# Fitting a minibinder to a Flavobacteriaceae polyketide cyclase family protein

How does a small protein grip a surface where exposed backbone, nonpolar patches and charges lie side by side? Every polar group it covers gives up water and needs a new partner. That is the problem posed by this target, a Flavobacteriaceae protein of the polyketide cyclase / dehydrase and lipid transport family, or possibly one domain of it.

Target sequence: MNEQDYKDWRVVQSVELGATAEQVWDVIGGFYTIHKWHPDITQLDVINDQTDTRQLRRLLTFPGQPQAIEELVSMDNANHHYRYKWHWGEWGEAIHKYYSDLRVIDVKGGTSIVQWVATFYYKEDAISEFYQRGFDELLKLFPLVKESANTI

Starting binder, 64 residues: LKLGEDHTKEEIVEAARRGELLRHEVVVAIEVFGLDPSLADNAPSSSRTSQQIIPGDKLKIIRR

Predicted structure:
């Protein structure tokens, strides 16, 4: 494999939603429930580590795409943030050092901002369209009413 | 500000002050550049999503 065109990427997908961070986190904050809201994911299986107490992993099934296993690095429910990394899959053989953060931040006035961050070493942006499709679904669930021309 | 191009911290701050950036874009810039959180106070809210690419010490914004 020739990696001469690889570079480090840091990409943030972001959106403002018409709900509080707690309301949004109730939907997206479960490491084992991403398939319930992200439209690309048709099945999620919990991968039990037989002997290791810290290996919390999800096996993700996508229509027409290779499966992936991701591992939870940290979960902070109080601050609406979890971080995870790539564990196994065909994409991980080509994409290196993949880490991701999903975070929801309260905004004055009762809206919130979701940030979905990826860092990786690869030749191109392999992630942003997947994140965007998730955000398209969240906008349907939590539409931003303030876009109207009345208050704020 | 030219969406889709790399901009310095100073260019991003000035664009935010002119009201050219969406609130969630300003929040990302605050985190990336260590800026005063009050920069986001008057930024407009919008349901448009954004992708921010961070090549080193610059920021590129792409809106859907």
């Amino acid at each position: 494999m020739n990696e001469q065109d690889y570079k480090d990427w840091r990409v943030v997908q972001s959106v403002e939603l018409g709900a509080t961070a707690e309301q949004v986190w109730d939907v997206i904050g479960g490491f084992y429930t991403i398939h319930k809201w992200h439209p690309d994911i048709t099945q999620l299986d919990v991968i039990n580590d037989q002997t290791d107490t810290r290996q919390l992993r999800r096996l993700l099934t996508f229509p027409g795409q290779p499966q992936a296993i991701e591992e939870l690095v940290s979960m902070d429910n109080a601050n609406h943030h979890y971080r995870y990394k790539w564990h196994w899959g065909e994409w991980g053989e080509a994409i290196h050092k993949y880490y991701s953060d999903l975070r929801v931040i309260d905004v004055k006035g009762g809206t919130s901002i979701v940030q979905w961050v990826a860092t990786f070493y690869y030749k191109e942006d392999a992630i942003s369209e997947f994140y965007q499709r998730g955000f398209d679904e969240l906008l349907k669930l939590f539409p931003l009413v303030k876009e109207s021309a009345n208050t704020i | 500000l030219k969406l889709g191009e790399d901009h310095t911290k100073e260019e991003i701050v000035e664009a935010a002050r002119r009201g050219e950036l969406l609130r969630h874009e300003v929040v990302v810039a605050i985190e990336v550049f260590g800026l005063d959180p009050s920069l986001a106070d008057n930024a407009p809210s919008s349901s448009r999503t954004s992708q921010q690419i961070i090549p080193g010490d610059k920021l590129k914004i792409i809106r859907r």

The binder lays its second helix across the target's strands and pairs its own strand with the target's Arg10 to Ser14 stretch. Each variant is compared with the parent sequence, the best design up to that point. Structures and outcomes alike come from computer prediction, and nothing is measured in the lab.

## 1. What does an aromatic ring do at position 31?

Glu31Phe leaves predicted affinity about the same. Glu31, on the binder's second helix, hydrogen-bonds to the target's Gln115, whereas phenylalanine rests against Gln115 and Ile105. The nonpolar contact seems to offset the lost bond, and the parent sequence stays.

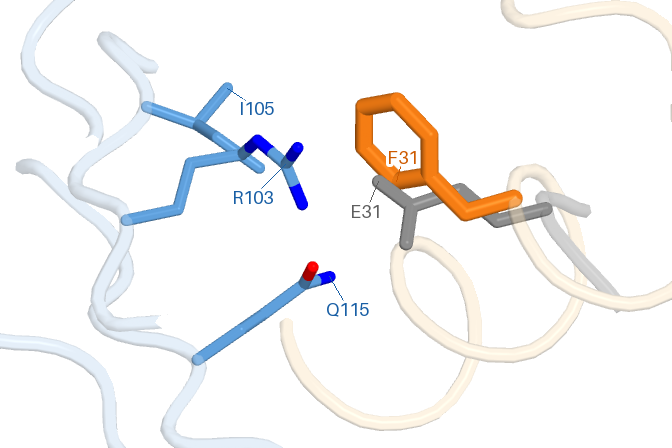
Glu31Phe beside the target's Arg103, Ile105 and Gln115, with the old side chain gray, the new one orange and target residues blue. Here and below, any dashes link polar atoms that lie close in one sampled model; a bond that most other predictions lack is treated as absent in the text.

## 2. How does proline fare at position 24?

With His24Pro, predicted affinity falls sharply. This helical histidine hydrogen-bonds to the target's Ser14 and lies against Ser14, Val15, Glu16 and Ile113. Proline loses the bond and the Ile113 contact and, lacking a backbone NH, may also distort the helix. The binder's Arg64 meanwhile switches its salt bridge from the target's Asp136 to Glu129.

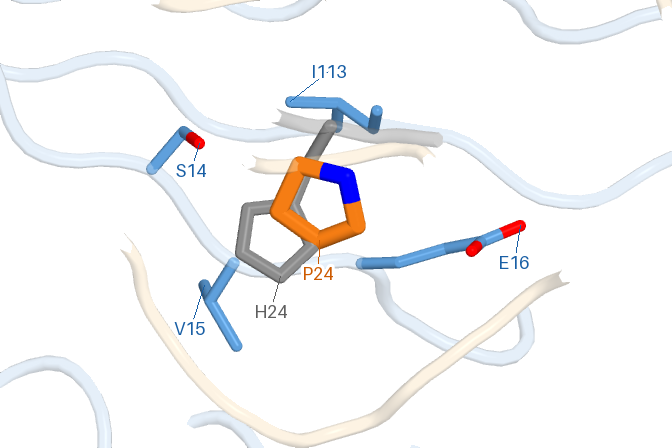
His24Pro with the target's Ser14, Val15, Glu16 and Ile113.

## 3. What follows from a longer side chain at position 50?

Ser50Gln is predicted to impair binding severely, and the binder can no longer be placed reliably. Ser50 sits in the binder's strand, where its backbone hydrogen-bonds to that of the target's Ser14. Glutamine has the same backbone groups, so its length may be the obstacle.

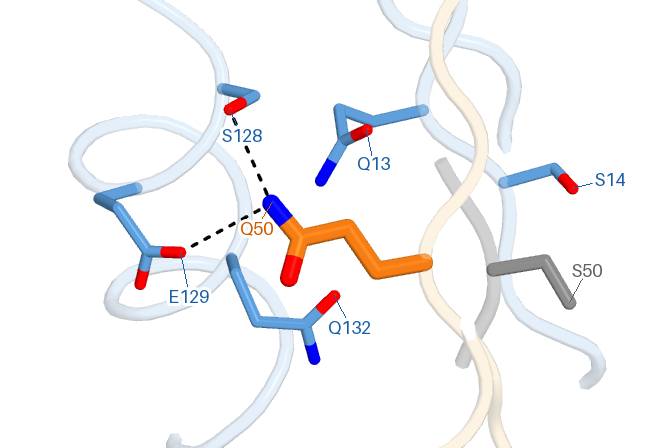
Ser50Gln near the target's Gln13, Ser14, Ser128 and Gln132.

## 4. How do new charges at positions 28 and 46 behave?

Val28Arg and Ser46Asp together bring a steep fall in predicted affinity. The helical Val28 nestles against the target's Val12 and Gln115. Arginine keeps the Val12 contact but approaches the target's Arg10 and Arg103, which probably repel it.

Loop position 46 only grazes the target with either side chain. Elsewhere, the binder's Ser47 loses its hydrogen bond to Glu147 and its Ile53 leaves Trp9. Neither substitution is tested alone, so the blame cannot be divided.

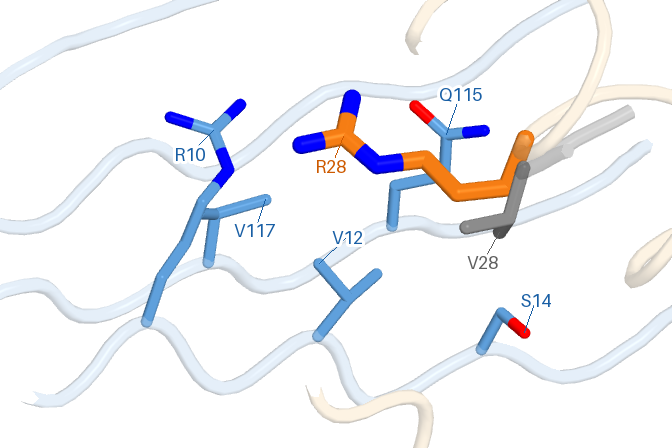
Val28Arg among the target's Arg10, Val12, Ser14 and Gln115.

## 5. What if positions 27 and 53 turn polar?

Val27Ser with Ile53Glu is predicted to impair binding greatly, leaving no trustworthy model of the complex. In the parent sequence, the helical Val27 meets the target's Ile113, and Ile53 in the strand meets Trp9. Serine and glutamate are poor partners for such nonpolar surfaces, and either or both could be responsible.

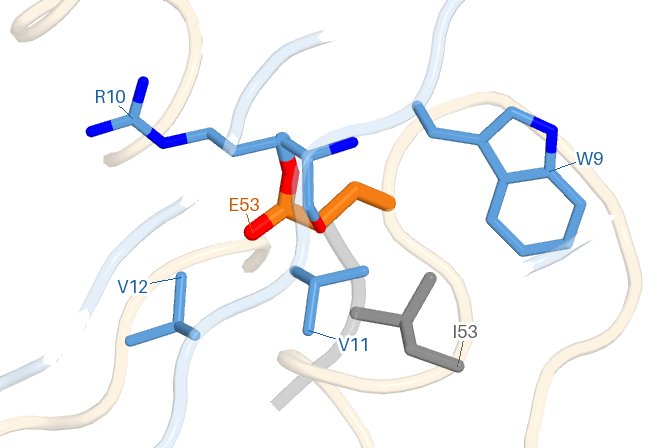
Ile53Glu beside the target's Trp9, Arg10, Val11 and Val12.

## 6. What happens with glutamine at 50 and leucine at 53?

Combining Ser50Gln with Ile53Leu makes predicted affinity plunge, and the binder's placement is again uncertain. Ser50Gln does this by itself, so we learn little about whether leucine can replace isoleucine against the target's Trp9.

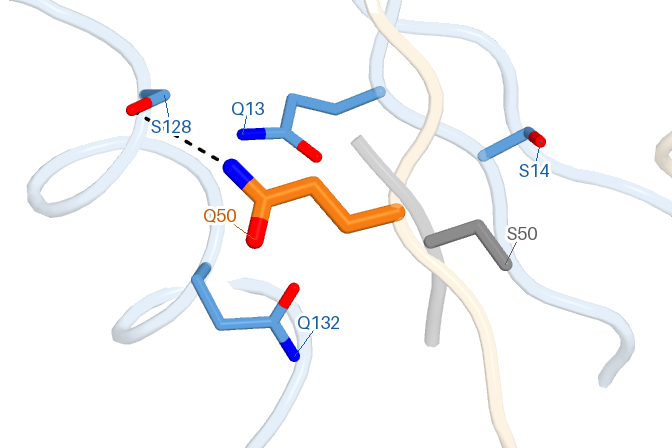
Ser50Gln with the target's Gln13, Ser14, Ser128 and Gln132.

## 7. Does side-chain branching matter at position 54?

Ile54Leu makes no real difference to predicted affinity. Just past the binder's strand, both residues form a backbone hydrogen bond with the target's Arg10 and lean against it. These isomers appear to do the same job, and the parent sequence keeps isoleucine.

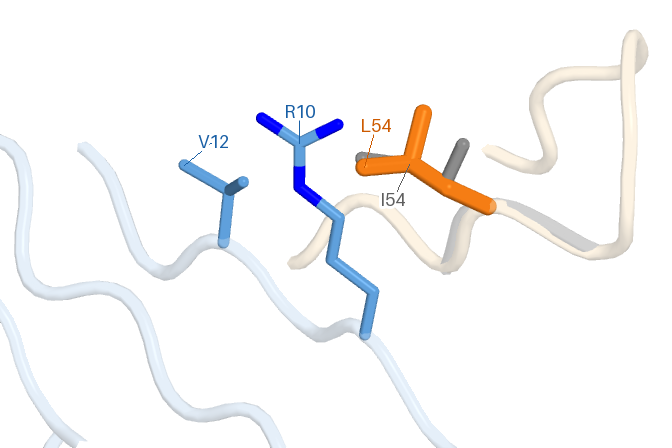
Ile54Leu next to the target's Arg10 and Val12.

## 8. What does an amide do at position 47?

Predicted affinity rises with Ser47Asn. In the loop leading to the binder's strand, serine hydrogen-bonds to the target's Glu147. Asparagine bonds to the backbone of Leu144 instead, perhaps a steadier anchor than a flexible glutamate.

The binder's Arg64 also moves from Asp136 to Glu129, but it does so with His24Pro too, making that a doubtful explanation. This variant becomes the parent sequence.

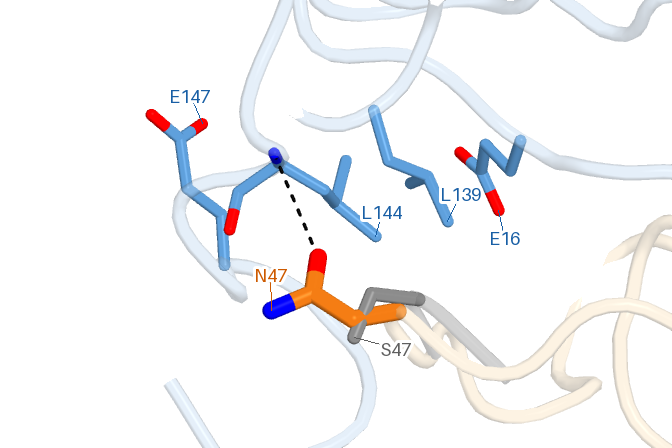
Ser47Asn among the target's Glu16, Leu139, Leu144 and Glu147.

## 9. How does phenylalanine compare at position 47?

Asn47Phe is predicted to impair binding. The target's Val15, Leu139 and Leu144 might seem good company for a ring, yet phenylalanine only brushes them. It also forfeits the hydrogen bond to the Leu144 backbone, the likely cost.

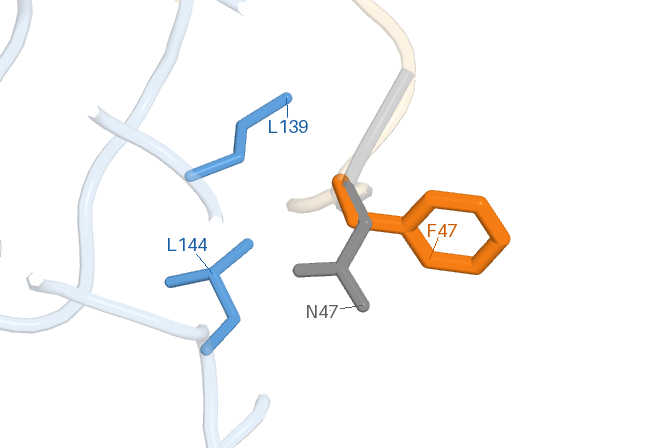
Asn47Phe near the target's Leu139 and Leu144.

## 10. And a smaller nonpolar residue there?

Predicted affinity falls a long way with Asn47Val. Valine does settle against the target's Leu144, but its side chain cannot hydrogen-bond. With the phenylalanine result, this suggests that a polar anchor is worth more here than nonpolar contact.

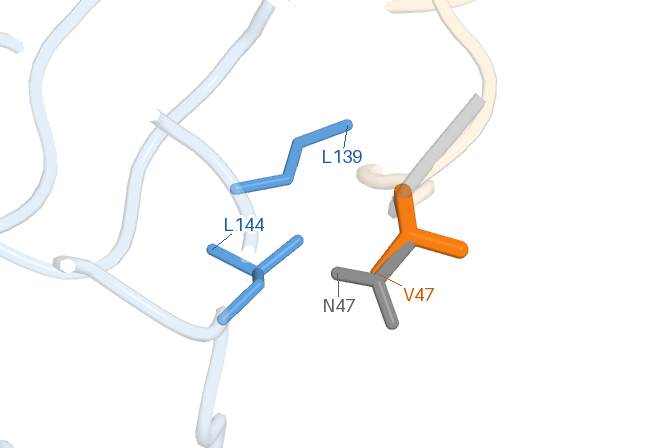
Asn47Val beside the target's Leu139 and Leu144.

## 11. What does one extra methyl group do at position 50?

Ser50Thr lowers predicted affinity. The backbone pairing with the target's Ser14 survives, and the binder's Thr49 gains contact with Gln13. However, the binder's His24 and Gln52 lose their hydrogen bonds to Ser14, and His24 leaves Glu16. As with glutamine, added bulk seems to disturb a close fit.

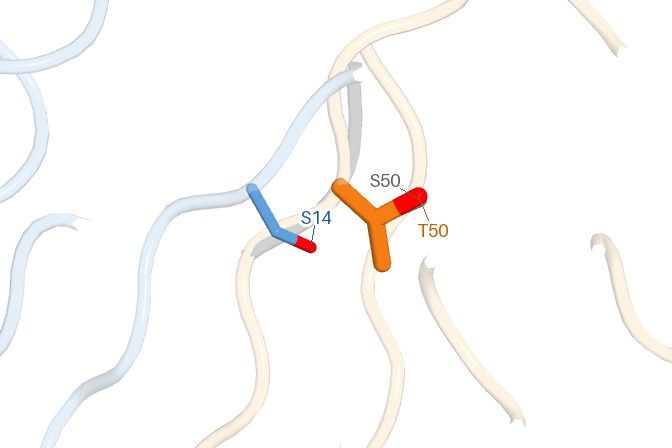
Ser50Thr with the target's Ser14.

## 12. What does a shorter side chain do at position 53?

Ile53Val is predicted to impair binding. Valine still touches the target's Trp9, so the contacts offer no clear explanation. The smaller side chain may simply cover less of the ring.

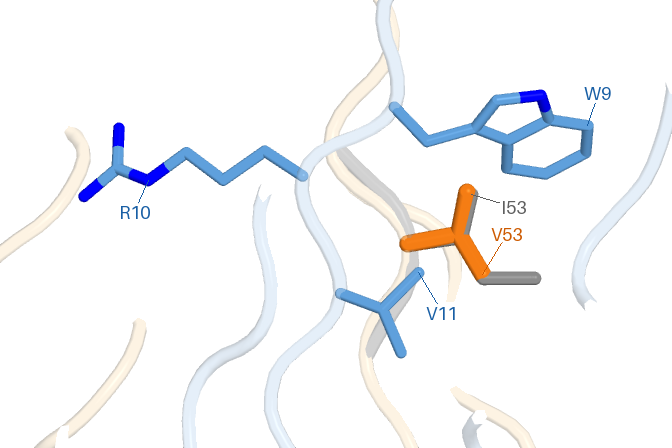
Ile53Val beside the target's Trp9, Arg10 and Val11.

## 13. What if positions 31 and 47 both turn nonpolar?

Under Glu31Leu and Asn47Trp, predicted affinity falls heavily. Leucine gives up the hydrogen bond to the target's Gln115 and hardly reaches that residue. Tryptophan gives up the bond to Leu144 and merely skims Val15, Leu139 and Leu144. This fits the earlier results at 47, though leucine may contribute.

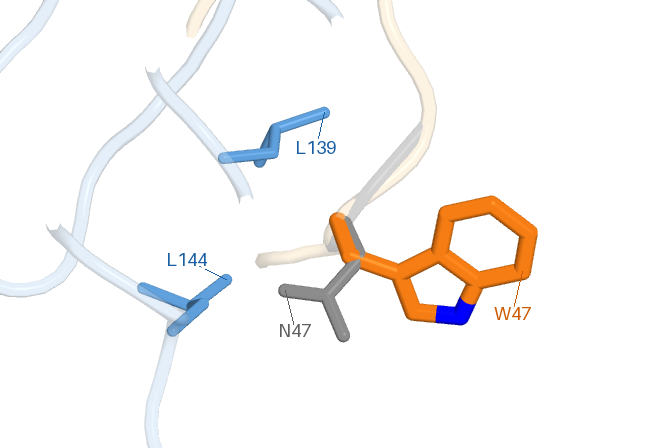
Asn47Trp near the target's Leu139 and Leu144.

## 14. How do aspartate at 23 and leucine at 51 fare?

Arg23Asp with Gln51Leu is predicted to impair binding drastically, and no dependable binding arrangement emerges. The helical Arg23 forms a salt bridge with the target's Glu16 and touches Val107, so aspartate could turn attraction into repulsion. In the strand, leucine cannot reproduce Gln51's hydrogen bonds to the target's Asp125 and Ser128. The effects cannot be separated.

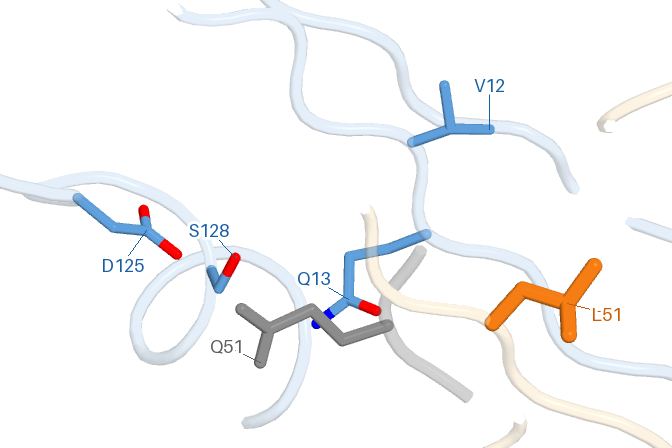
Gln51Leu with the target's Val12, Gln13, Asp125 and Ser128.

## 15. What does a ring do at position 51?

Gln51Phe brings a fall in predicted affinity. Phenylalanine lies against the target's Val11, Gln13 and Ser128, but the hydrogen bonds to Asp125 and Ser128 are gone. The wider contact apparently does not repay their loss.

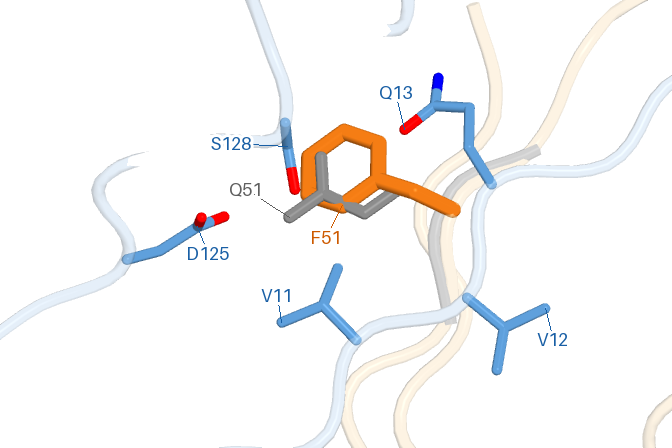
Gln51Phe among the target's Val11, Gln13, Asp125 and Ser128.

## 16. What comes of arginine at 51 and leucine at 52?

Gln51Arg and Gln52Leu together are predicted to improve binding. Arginine stays against the target's Ser128 and trades glutamine's hydrogen bonds for a salt bridge with Glu129. Leucine loses the side-chain bond to the target's Ser14 but keeps the backbone pairing with Val12, and the binder's Ile53 gains contact with Val11.

The salt bridge is a plausible source of the gain, although neither substitution is tested alone. Both are carried forward.

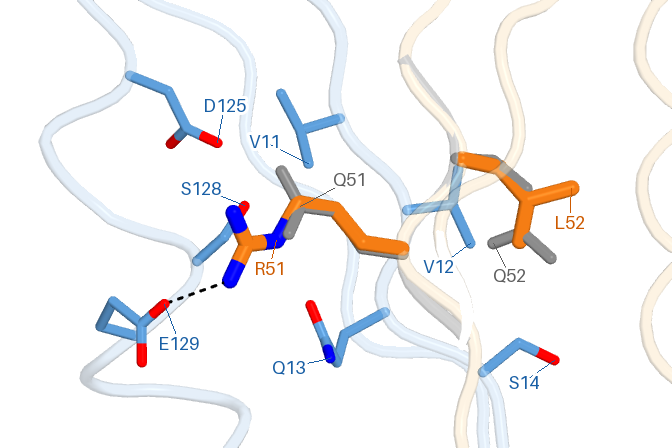
Gln51Arg and Gln52Leu with the target's Val11, Val12, Ser14, Asp125, Ser128 and Glu129.

## What the target wants

The best design carries Ser47Asn, Gln51Arg and Gln52Leu. Its interface is modelled with confidence, and its predicted affinity is far above that of the start.

Final binder: LKLGEDHTKEEIVEAARRGELLRHEVVVAIEVFGLDPSLADNAPSSNRTSRLIIPGDKLKIIRR

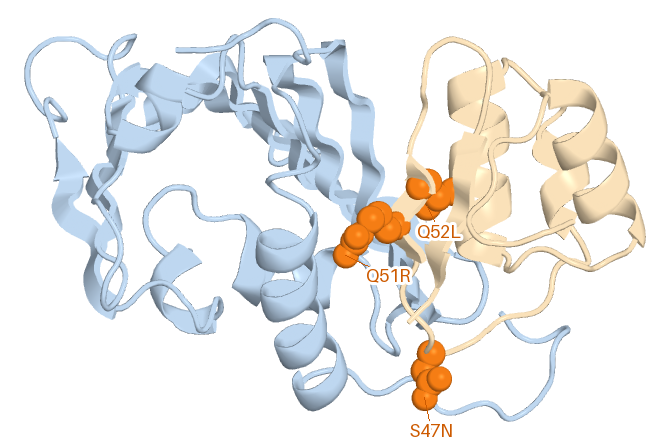
The final complex, with the target pale blue, the binder pale orange and the side chains that differ from the start as orange spheres.

The predictions favor backbone pairing of binder positions 50, 52 and 54 with the target's Ser14, Val12 and Arg10. Along that stretch they prefer a small serine at 50, a polar partner for the nearby acidic residues at 51 (arginine, paired with Leu52), and isoleucine over valine against Trp9 at 53. Position 54 accepts isoleucine or leucine.

On the binder's helix, they favor keeping His24 bonded to the target's Ser14, with Val27 and Val28 against Ile113 and Val12. Position 31 tolerates glutamate or phenylalanine. In the loop, the binder's Thr49 holds Val15, Gln132 and Phe135 throughout the improvement, and asparagine is preferred at 47, although its bond to Leu144 is not evident in the final model.

The predictions argue against proline at 24, extra bulk at 50, and nonpolar side chains at 47 or 51. More tentatively, since these come only from paired substitutions, they discourage a positive charge at 28, a negative charge at 23, and polar residues at 27 or 53.